# A minibinder against the small subunit of assimilatory nitrite reductase

The target is the small subunit of assimilatory nitrite reductase [NAD(P)H] from Pseudomonadota, or possibly one domain of it.

Target sequence: MTNKHFACKVEDVPTDAAKIVTVSNMPIGVFKLNDGFHALLNICPHKGAALCEGPVCGTTKETDSTEFVYDRAGEIVRCAWHGWEFDIRSGEFLVDPKVKTRRFDVSVEGSDIYVHM

Starting binder, 63 residues: QVDIEELFEFIKKNSHKISKDMTLMQQLIMFKKILKEKFGGKLPSPSKIKELFKRFLMEVLAQ

Predicted structure:
């Protein structure tokens, strides 16, 4: 059974970066994407860097072309230490989805954002 | 049938083709391209390729 915990206000979440909060002694990044709000543990599973404090960006799409194709702008957070790229919605490492940071369900009530844990 | 260590040693010899200025996904794309050019029909499974790439990151690029 999960419980609802206040995280932050809607207006506190930037458009191109996470809002970092502490909930139940865990560092959590709250992101605003085009489909709503998402929350990830602010700990990179690689070496423990503050993952959600890295840039929000897109990623390179694999194609048959000899040129790199940029895709998914705003859907990825890149760890600042070693450039590991994670899907903001799922918390999964793009190179190997078996590696992930913890994802939390999010709800919004009025202007209040809650994480569920 | 290609030995996993032979694949890894081949990648190490060609590591100059994978720039540290590339993003991680760009490095992975180049990694897979190098393998396909040399070993096309004998490549290990996609999951094993990911393991080899993670090993390459740790042993070659993280140095």
């Amino acid at each position: 059974m999960t419980n609802k915990h206040f995280a932050c206000k809607v207006e506190d979440v930037p458009t191109d970066a996470a809002k970092i909060v502490t909930v139940s002694n865990m560092p959590i990044g709250v992101f605003k994407l085009n489909d709503g709000f998402h929350a990830l543990l602010n700990i990179c599973p690689h070496k423990g860097a503050a993952l959600c404090e890295g840039p929000v960006c897109g990623t390179t799409k694999e194609t048959d072309s000899t040129e790199f194709v940029y895709d998914r702008a705003g859907e990825i957070v890149r760890c600042a230490w070693h450039g590991w790229e994670f899907d903001i919605r799922s918390g999964e490492f793009l190179v190997d989805p078996k590696v992930k940071t913890r994802r939390f369900d999010v709800s919004v009530e009025g202007s209040d954002i809650y994480v569920h844990m | 049938q290609v030995d996993i260590e032979e694949l890894f040693e081949f990648i190490k010899k060609n590591s100059h083709k994978i720039s540290k200025d590339m993003t991680l996904m760009q490095q992975l794309i180049m990694f897979k391209k190098i393998l396909k050019e040399k070993f096309g029909g004998k490549l290990p499974s996609p999951s094993k390729i990911k393991e080899l790439f993670k090993r390459f990151l740790m042993e070659v690029l993280a140095q």

The site spans strands and loops of the target. The strands supply T60, E62, F68, R78, W84 and E85, and the loops add H46, H82, G83 and the run F93, L94, V95 and D96. Aromatic and aliphatic surfaces thus lie among charged groups, many of them acidic. The binder meets them mainly with helices 2 and 3.

All structures here are predicted, and effects on binding are inferred by scoring the modelled interfaces rather than measured. Each mutant is made from, and compared with, the baseline, meaning the best design so far.

## Q26R/K50N/F53E/K54P

The mutant Q26R/K50N/F53E/K54P is far inferior by the score. In the baseline, binder Q26 on helix 2 hydrogen-bonds to target T60 and rests against target F68. On helix 3, F53 covers target V95, while K50 and K54 meet target D96, the latter through a salt bridge.

The mutant cannot be placed reliably, so its contacts are unknown. It removes two positive charges near an aspartate, replaces a hydrophobic ring with a carboxylate and puts proline in a helix. Any of these could contribute.

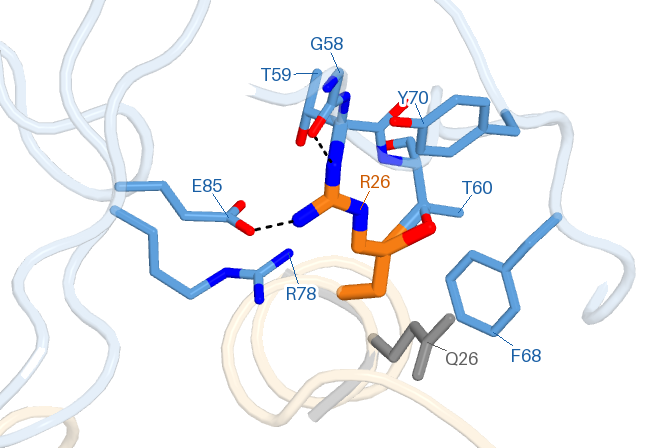
Binder mutation Q26R, with the old side chain in gray, the new one in orange and target residues, including T60, F68 and R78, in blue. In every panel, a dashed line is a polar contact in that particular model; some don't hold up in repeat predictions, and the text doesn't count them.

## M25A/K50Y

M25A/K50Y is predicted to destabilize the complex. Binder M25, on helix 2, lies against target L94, and binder K50 against target D96. Alanine probably lacks methionine's reach, and tyrosine gives up a charge that complements the aspartate. No dependable model emerges to support either explanation.

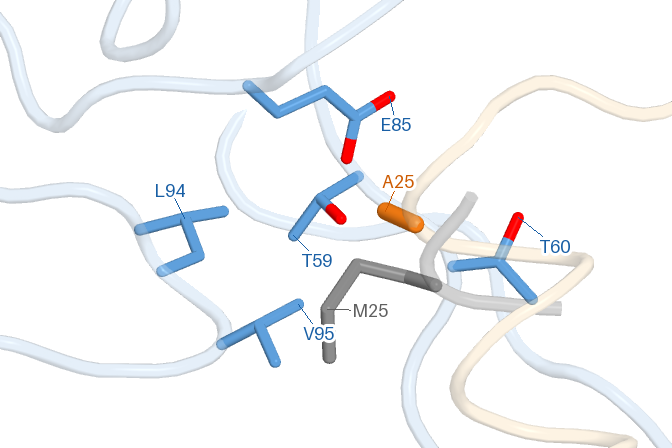
Binder mutation M25A near target E85, L94 and V95.

## L24Y/Q26V/M30E/K54H

A large destabilization is predicted for L24Y/Q26V/M30E/K54H. On helix 2 of the baseline, L24 sits among target W84, F93 and V95, and M30 leans on target F68.

The mutant's position is uncertain, but chemistry suggests several costs. Tyrosine needs more room than leucine, valine cannot donate glutamine's hydrogen bond to target T60, and glutamate is a poor partner for a phenyl ring. Histidine, being mostly neutral, is unlikely to sustain the salt bridge to target D96.

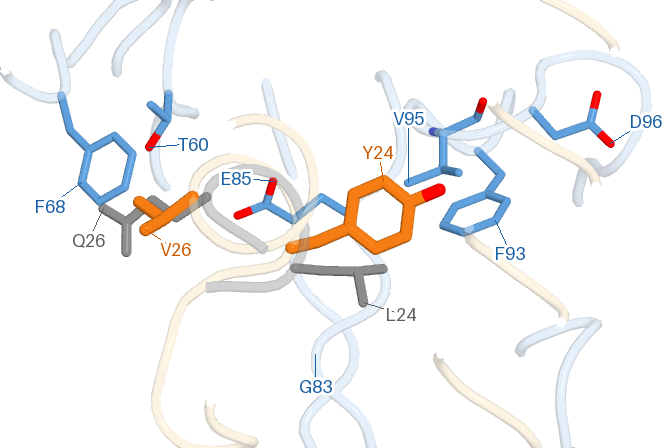
Binder mutations L24Y and Q26V, laid onto the baseline pose, with target T60, F68, F93 and V95.

## L24M/I29T

By the score, L24M/I29T is inferior to the baseline. Binder I29, on helix 2, contacts target T60 and E62, and threonine offers them less hydrocarbon surface. Methionine at binder position 24 stays hydrophobic but is longer and more flexible than leucine. The prediction does not settle on a binding mode, and the two effects cannot be separated.

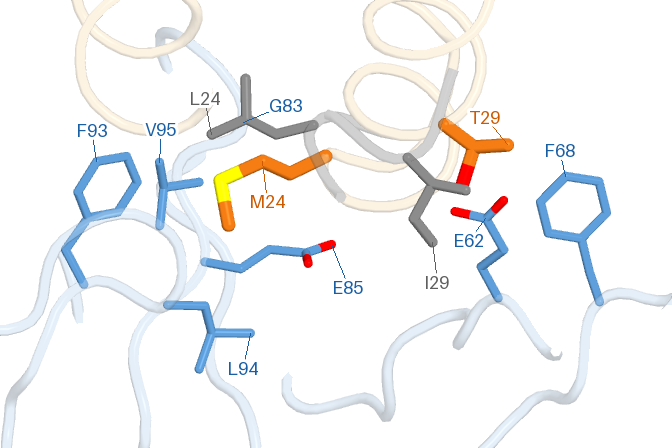
Binder mutations L24M and I29T with target E62, F68, F93 and V95.

## M25G

On its own, M25G is predicted to destabilize the complex. It deletes the side chain that touches target L94, and the binder no longer docks convincingly. Lost packing would fit both this result and the earlier mutant containing M25A. Glycine may also loosen helix 2, because its flexible backbone disfavors a helical conformation.

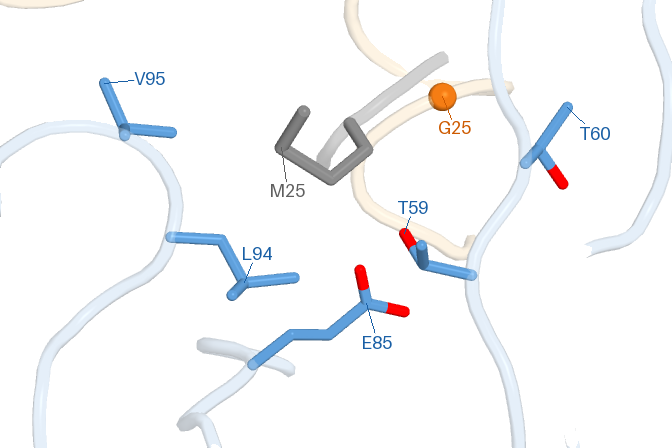
Binder mutation M25G beside target T60, E85, L94 and V95.

## L24F

The single mutation L24F is inferior by the score. Leucine here contacts target W84, F93 and V95, a patch that might seem to welcome another aromatic ring. Yet phenylalanine yields no trustworthy pose. The likely inference is that shape matters more than hydrophobicity at this spot, and a rigid ring fits badly.

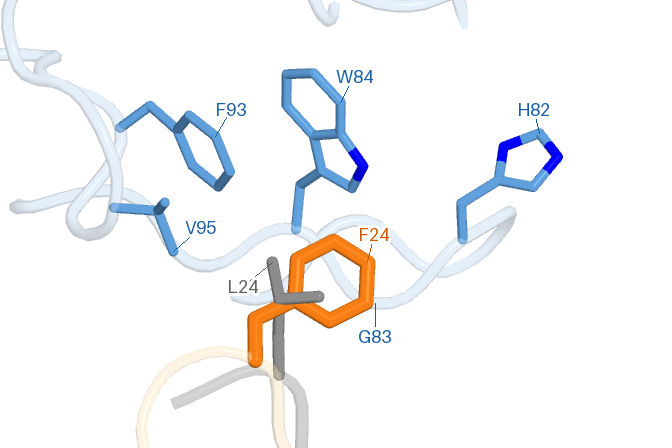
Binder mutation L24F with target W84, F93 and V95.

## L24Q

L24Q is about level with the baseline by the score and is not carried forward. Glutamine still contacts target W84 and V95, and it hydrogen-bonds to the backbone of target G83 and E85.

The binder also shifts. Its K20 backbone and T23 gain hydrogen bonds to target R78 and T60, respectively, while its M22 leaves target F68, its Q26 stops bonding to target T60, and its I29 loses contact with that threonine. Gains and losses appear to cancel, but the model shows that this hydrophobic patch has polar backbone partners within reach.

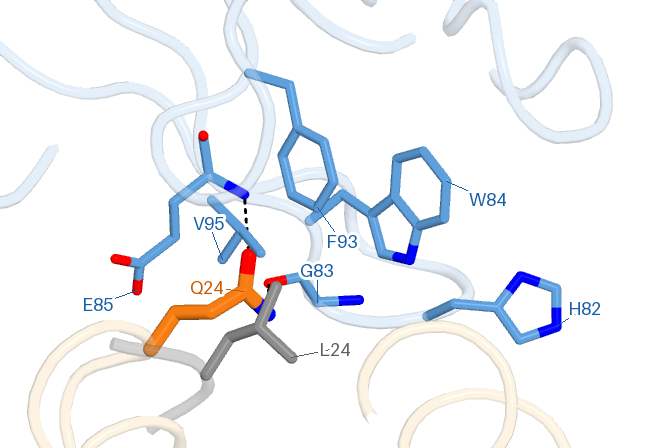
Binder mutation L24Q with target G83, W84, E85 and V95.

## L28Y

L28Y is predicted to stabilize the complex greatly, and it becomes the baseline. At this helix 2 position, leucine and tyrosine both lie against target V95. Elsewhere, binder M25 gains contact with target T60, binder L24 parts from target V95, and binder E51 comes close to the like charge of target D96.

The broad ring may cover the valine more fully, although the contacts alone do not explain so large a gain.

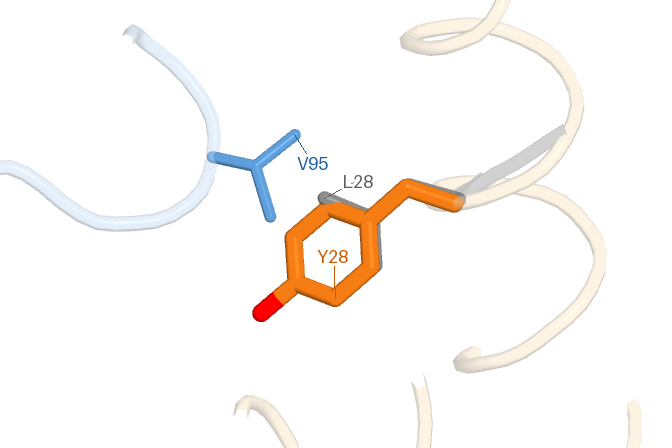
Binder mutation L28Y beside target V95.

## K33P/K54R

The score rates K33P/K54R far inferior to the new baseline. There, binder K33 on helix 2 hydrogen-bonds to the backbone of target T63 and S65, and binder K54 pairs with target D96.

The mutant has no well-defined placement. Proline cannot make lysine's hydrogen bonds and tends to break helices, making it the likelier cause. Arginine keeps the charge but alters its geometry, so it may contribute too.

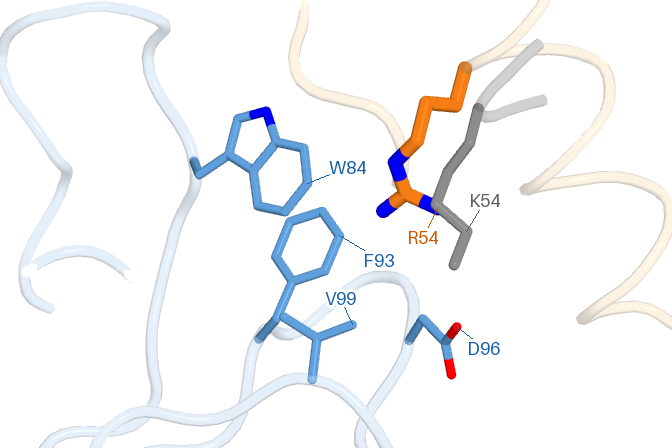
Binder mutation K54R, superimposed on the baseline pose, with target F93, D96 and V99.

## L24S/K50I

L24S/K50I is superior by the score, and both mutations join the baseline. Serine keeps leucine's contacts with target W84 and F93 while adding hydrogen bonds to the backbone of target G83 and E85 and to the E85 side chain. Its own backbone also bonds to that of target G83. Isoleucine touches target D96, as lysine did.

Binder T23 now meets target R78 and hydrogen-bonds to target E85, while binder M22 and M25 lose contact with target F68 and T60, respectively. A small polar residue plausibly lets helix 2 settle against the target backbone, though serine's share of the gain is not isolated.

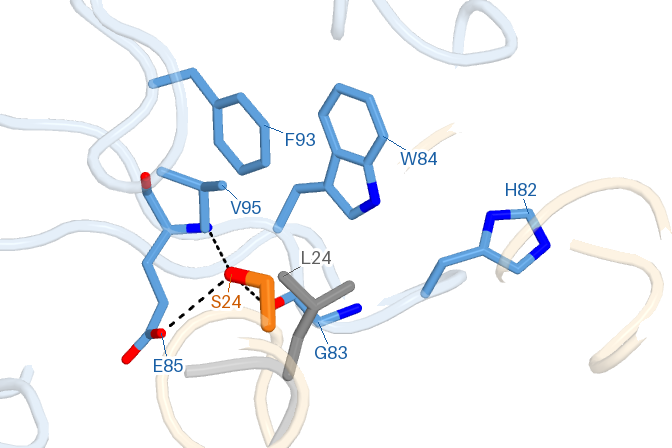
Binder mutation L24S with target G83, W84, E85 and F93.

## S24F/Y28E

S24F/Y28E is predicted to destabilize the complex severely. Phenylalanine lacks the hydroxyl that bonds to target G83 and E85, and glutamate puts a charge where tyrosine covers target V95. The resulting complex cannot be modelled with confidence. Both mutations are suspect, particularly as phenylalanine is already unfavorable in L24F.

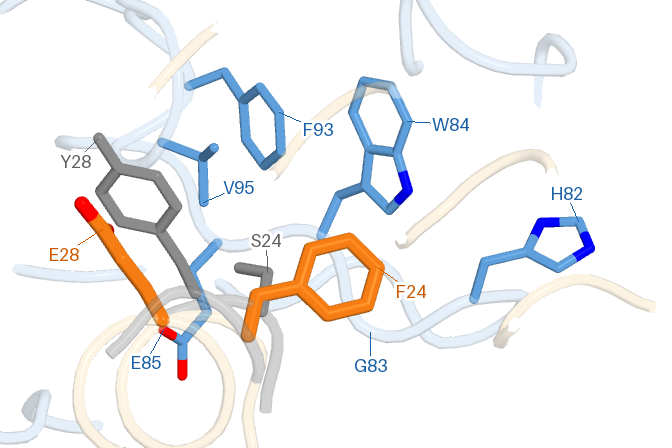
Binder mutations S24F and Y28E with target G83, W84, E85 and V95.

## S24W/M30I

Judged by the score, S24W/M30I is far inferior. Tryptophan spreads over target G83, W84, F93 and V95 but makes none of serine's hydrogen bonds, and binder T23 loses its hold on target R78 and E85. Isoleucine preserves methionine's contact with target F68.

New contacts from binder M22, K33 and I50 do not compensate. The pattern suggests that added nonpolar surface is a poor substitute for the polar network, although a cost from M30I cannot be excluded.

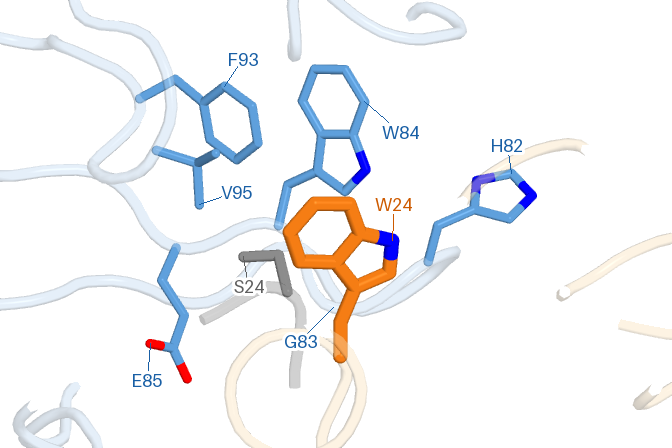
Binder mutation S24W among target G83, W84, F93 and V95.

## K32R/I50E/L57I/Q63S

Strong destabilization is predicted for K32R/I50E/L57I/Q63S. In the baseline, binder K32 on helix 2 forms a salt bridge with target E62. On helix 3, I50 touches target D96 and L57 touches target W84. The binder's terminal Q63 rests on target H82 and bonds through its backbone to target H46.

No reliable arrangement is found for the mutant. Repulsion between the new glutamate and target D96 is a reasonable guess, but the other three mutations also reshape contacting side chains.

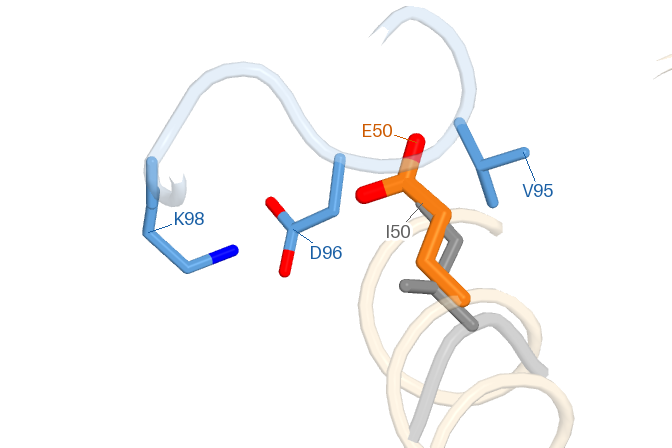
Binder mutation I50E near target V95, D96 and K98.

## T23E/L57F

T23E/L57F proves far inferior by the score. In the loop before helix 2, glutamate gains a salt bridge with target R78, but it trades threonine's hydrogen bond to target E85 for a close approach of like charges. Phenylalanine keeps the contact with target W84 and extends to target H46 and H82.

Binder Q26 separates from target T60, and binder S24 loses a hydrogen bond to target G83 while gaining one to target E85. The new salt bridge may not repay the repulsion beside it, or the larger ring may displace the binder.

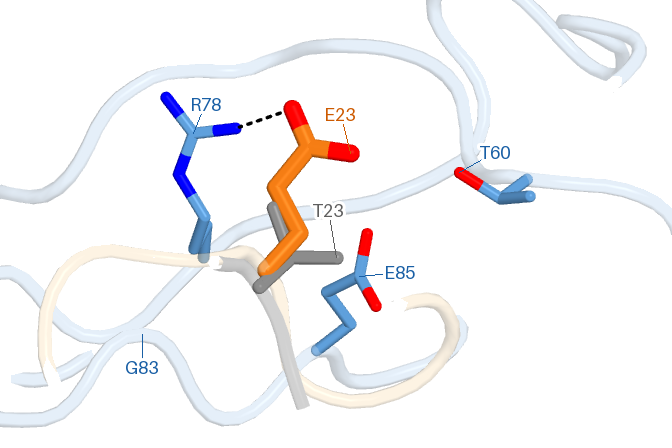
Binder mutation T23E with target R78 and E85.

## T23A/I29L

T23A/I29L is predicted to stabilize the complex and is carried forward. Alanine still touches target E85, though it gives up the hydrogen bond and the contact with target R78. Leucine retains isoleucine's partners, target T60 and E62, and adds target K61 and F68.

The backbone of binder S24 gains a hydrogen bond to target E85. Binder Q26 loses its bond to target T60 and its contact with target F68, and binder K33 its bond to target S65. Broader packing and the helix preference of leucine may outweigh these losses, but neither mutation is tested alone.

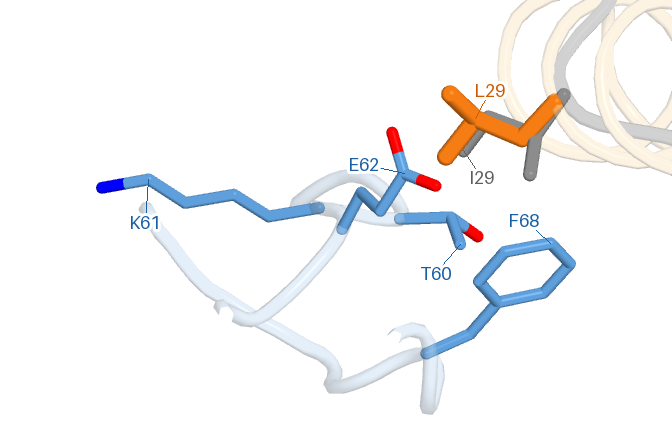
Binder mutation I29L with target T60, K61, E62 and F68.

## F39Y/K48E/F53Y/M58L

By the score, F39Y/K48E/F53Y/M58L is superior, and it becomes the baseline. Of the four binder positions, only 53 steadily contacts the target, with tyrosine lying on target V95 as phenylalanine did. Position 39 on helix 2 and positions 48 and 58 on helix 3 have no lasting target partner before or after. Binder M30 also loses contact with target F68.

The contacts do not account for the improvement, which may arise within the binder's own fold.

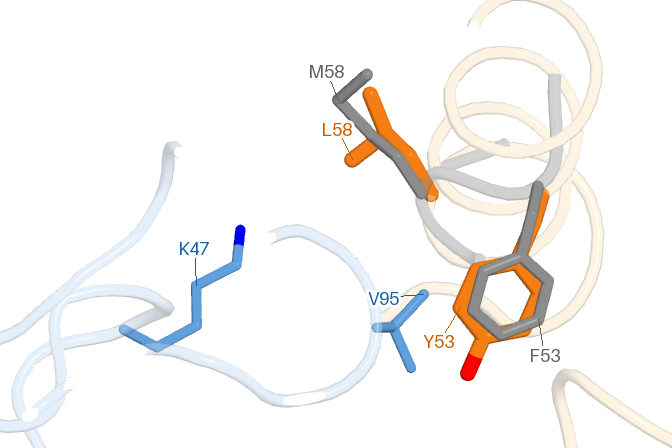
Binder mutations F53Y and M58L with target K47 and V95.

## I50D

I50D alone is predicted to destabilize the complex greatly. Isoleucine lies against target D96, so aspartate would bring two carboxylates together, and the mutant finds no convincing pose. Repulsion fits the earlier mutant containing I50E, as well as the tolerance of lysine and isoleucine. The inferior mutants with neutral asparagine or tyrosine here carry other mutations that could explain their results. Aspartate's low helix propensity may add to the cost.

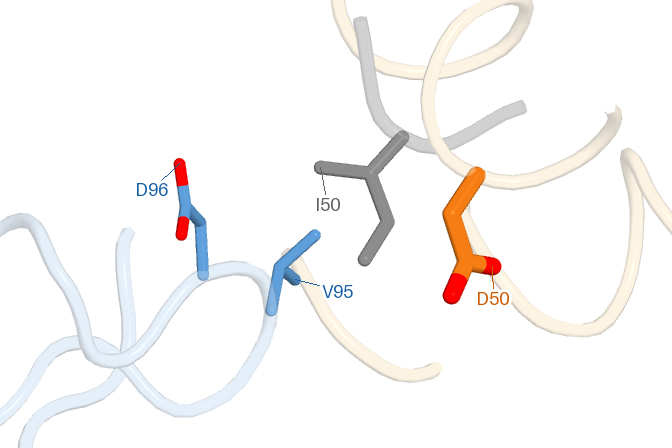
Binder mutation I50D beside target V95 and D96.

## What the target wants from a binder

The best design carries T23A/L24S/L28Y/I29L/F39Y/K48E/K50I/F53Y/M58L. It is far superior to the start by the score, and its interface is predicted with confidence.

Final binder: QVDIEELFEFIKKNSHKISKDMASMQQYLMFKKILKEKYGGKLPSPSEIIELYKRFLLEVLAQ

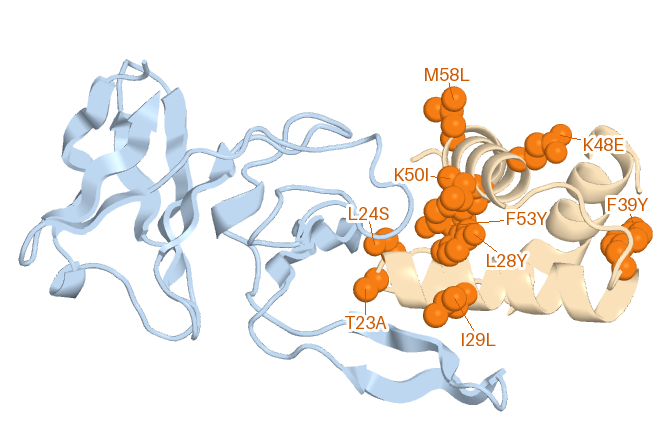
The final complex, with the target in pale blue, the binder in pale orange and side chains that differ from the start as orange spheres.

The predictions favor an interface built on binder helix 2. Position 24 suits a small polar side chain, with serine bonding to target G83 and E85 while nestling against target W84 and F93. Alanine suffices at binder position 23. Position 25 favors a long nonpolar side chain over target L94 and V95. Tyrosine at position 28, also on target V95, gives the only gain traced to a single mutation, and leucine at position 29 spans target T60, K61, E62 and F68.

On helix 3, the favored design places I50 and a positively charged K54 at target D96, an aromatic residue 53 on target V95, and L57 on target W84.

The predictions disfavor aromatic bulk at binder position 24, truncation at 25 and an acid at 50. With less certainty, because these come only in combinations, they also argue against acids at binder positions 23, 28, 30 and 53, and against proline within either contacting helix.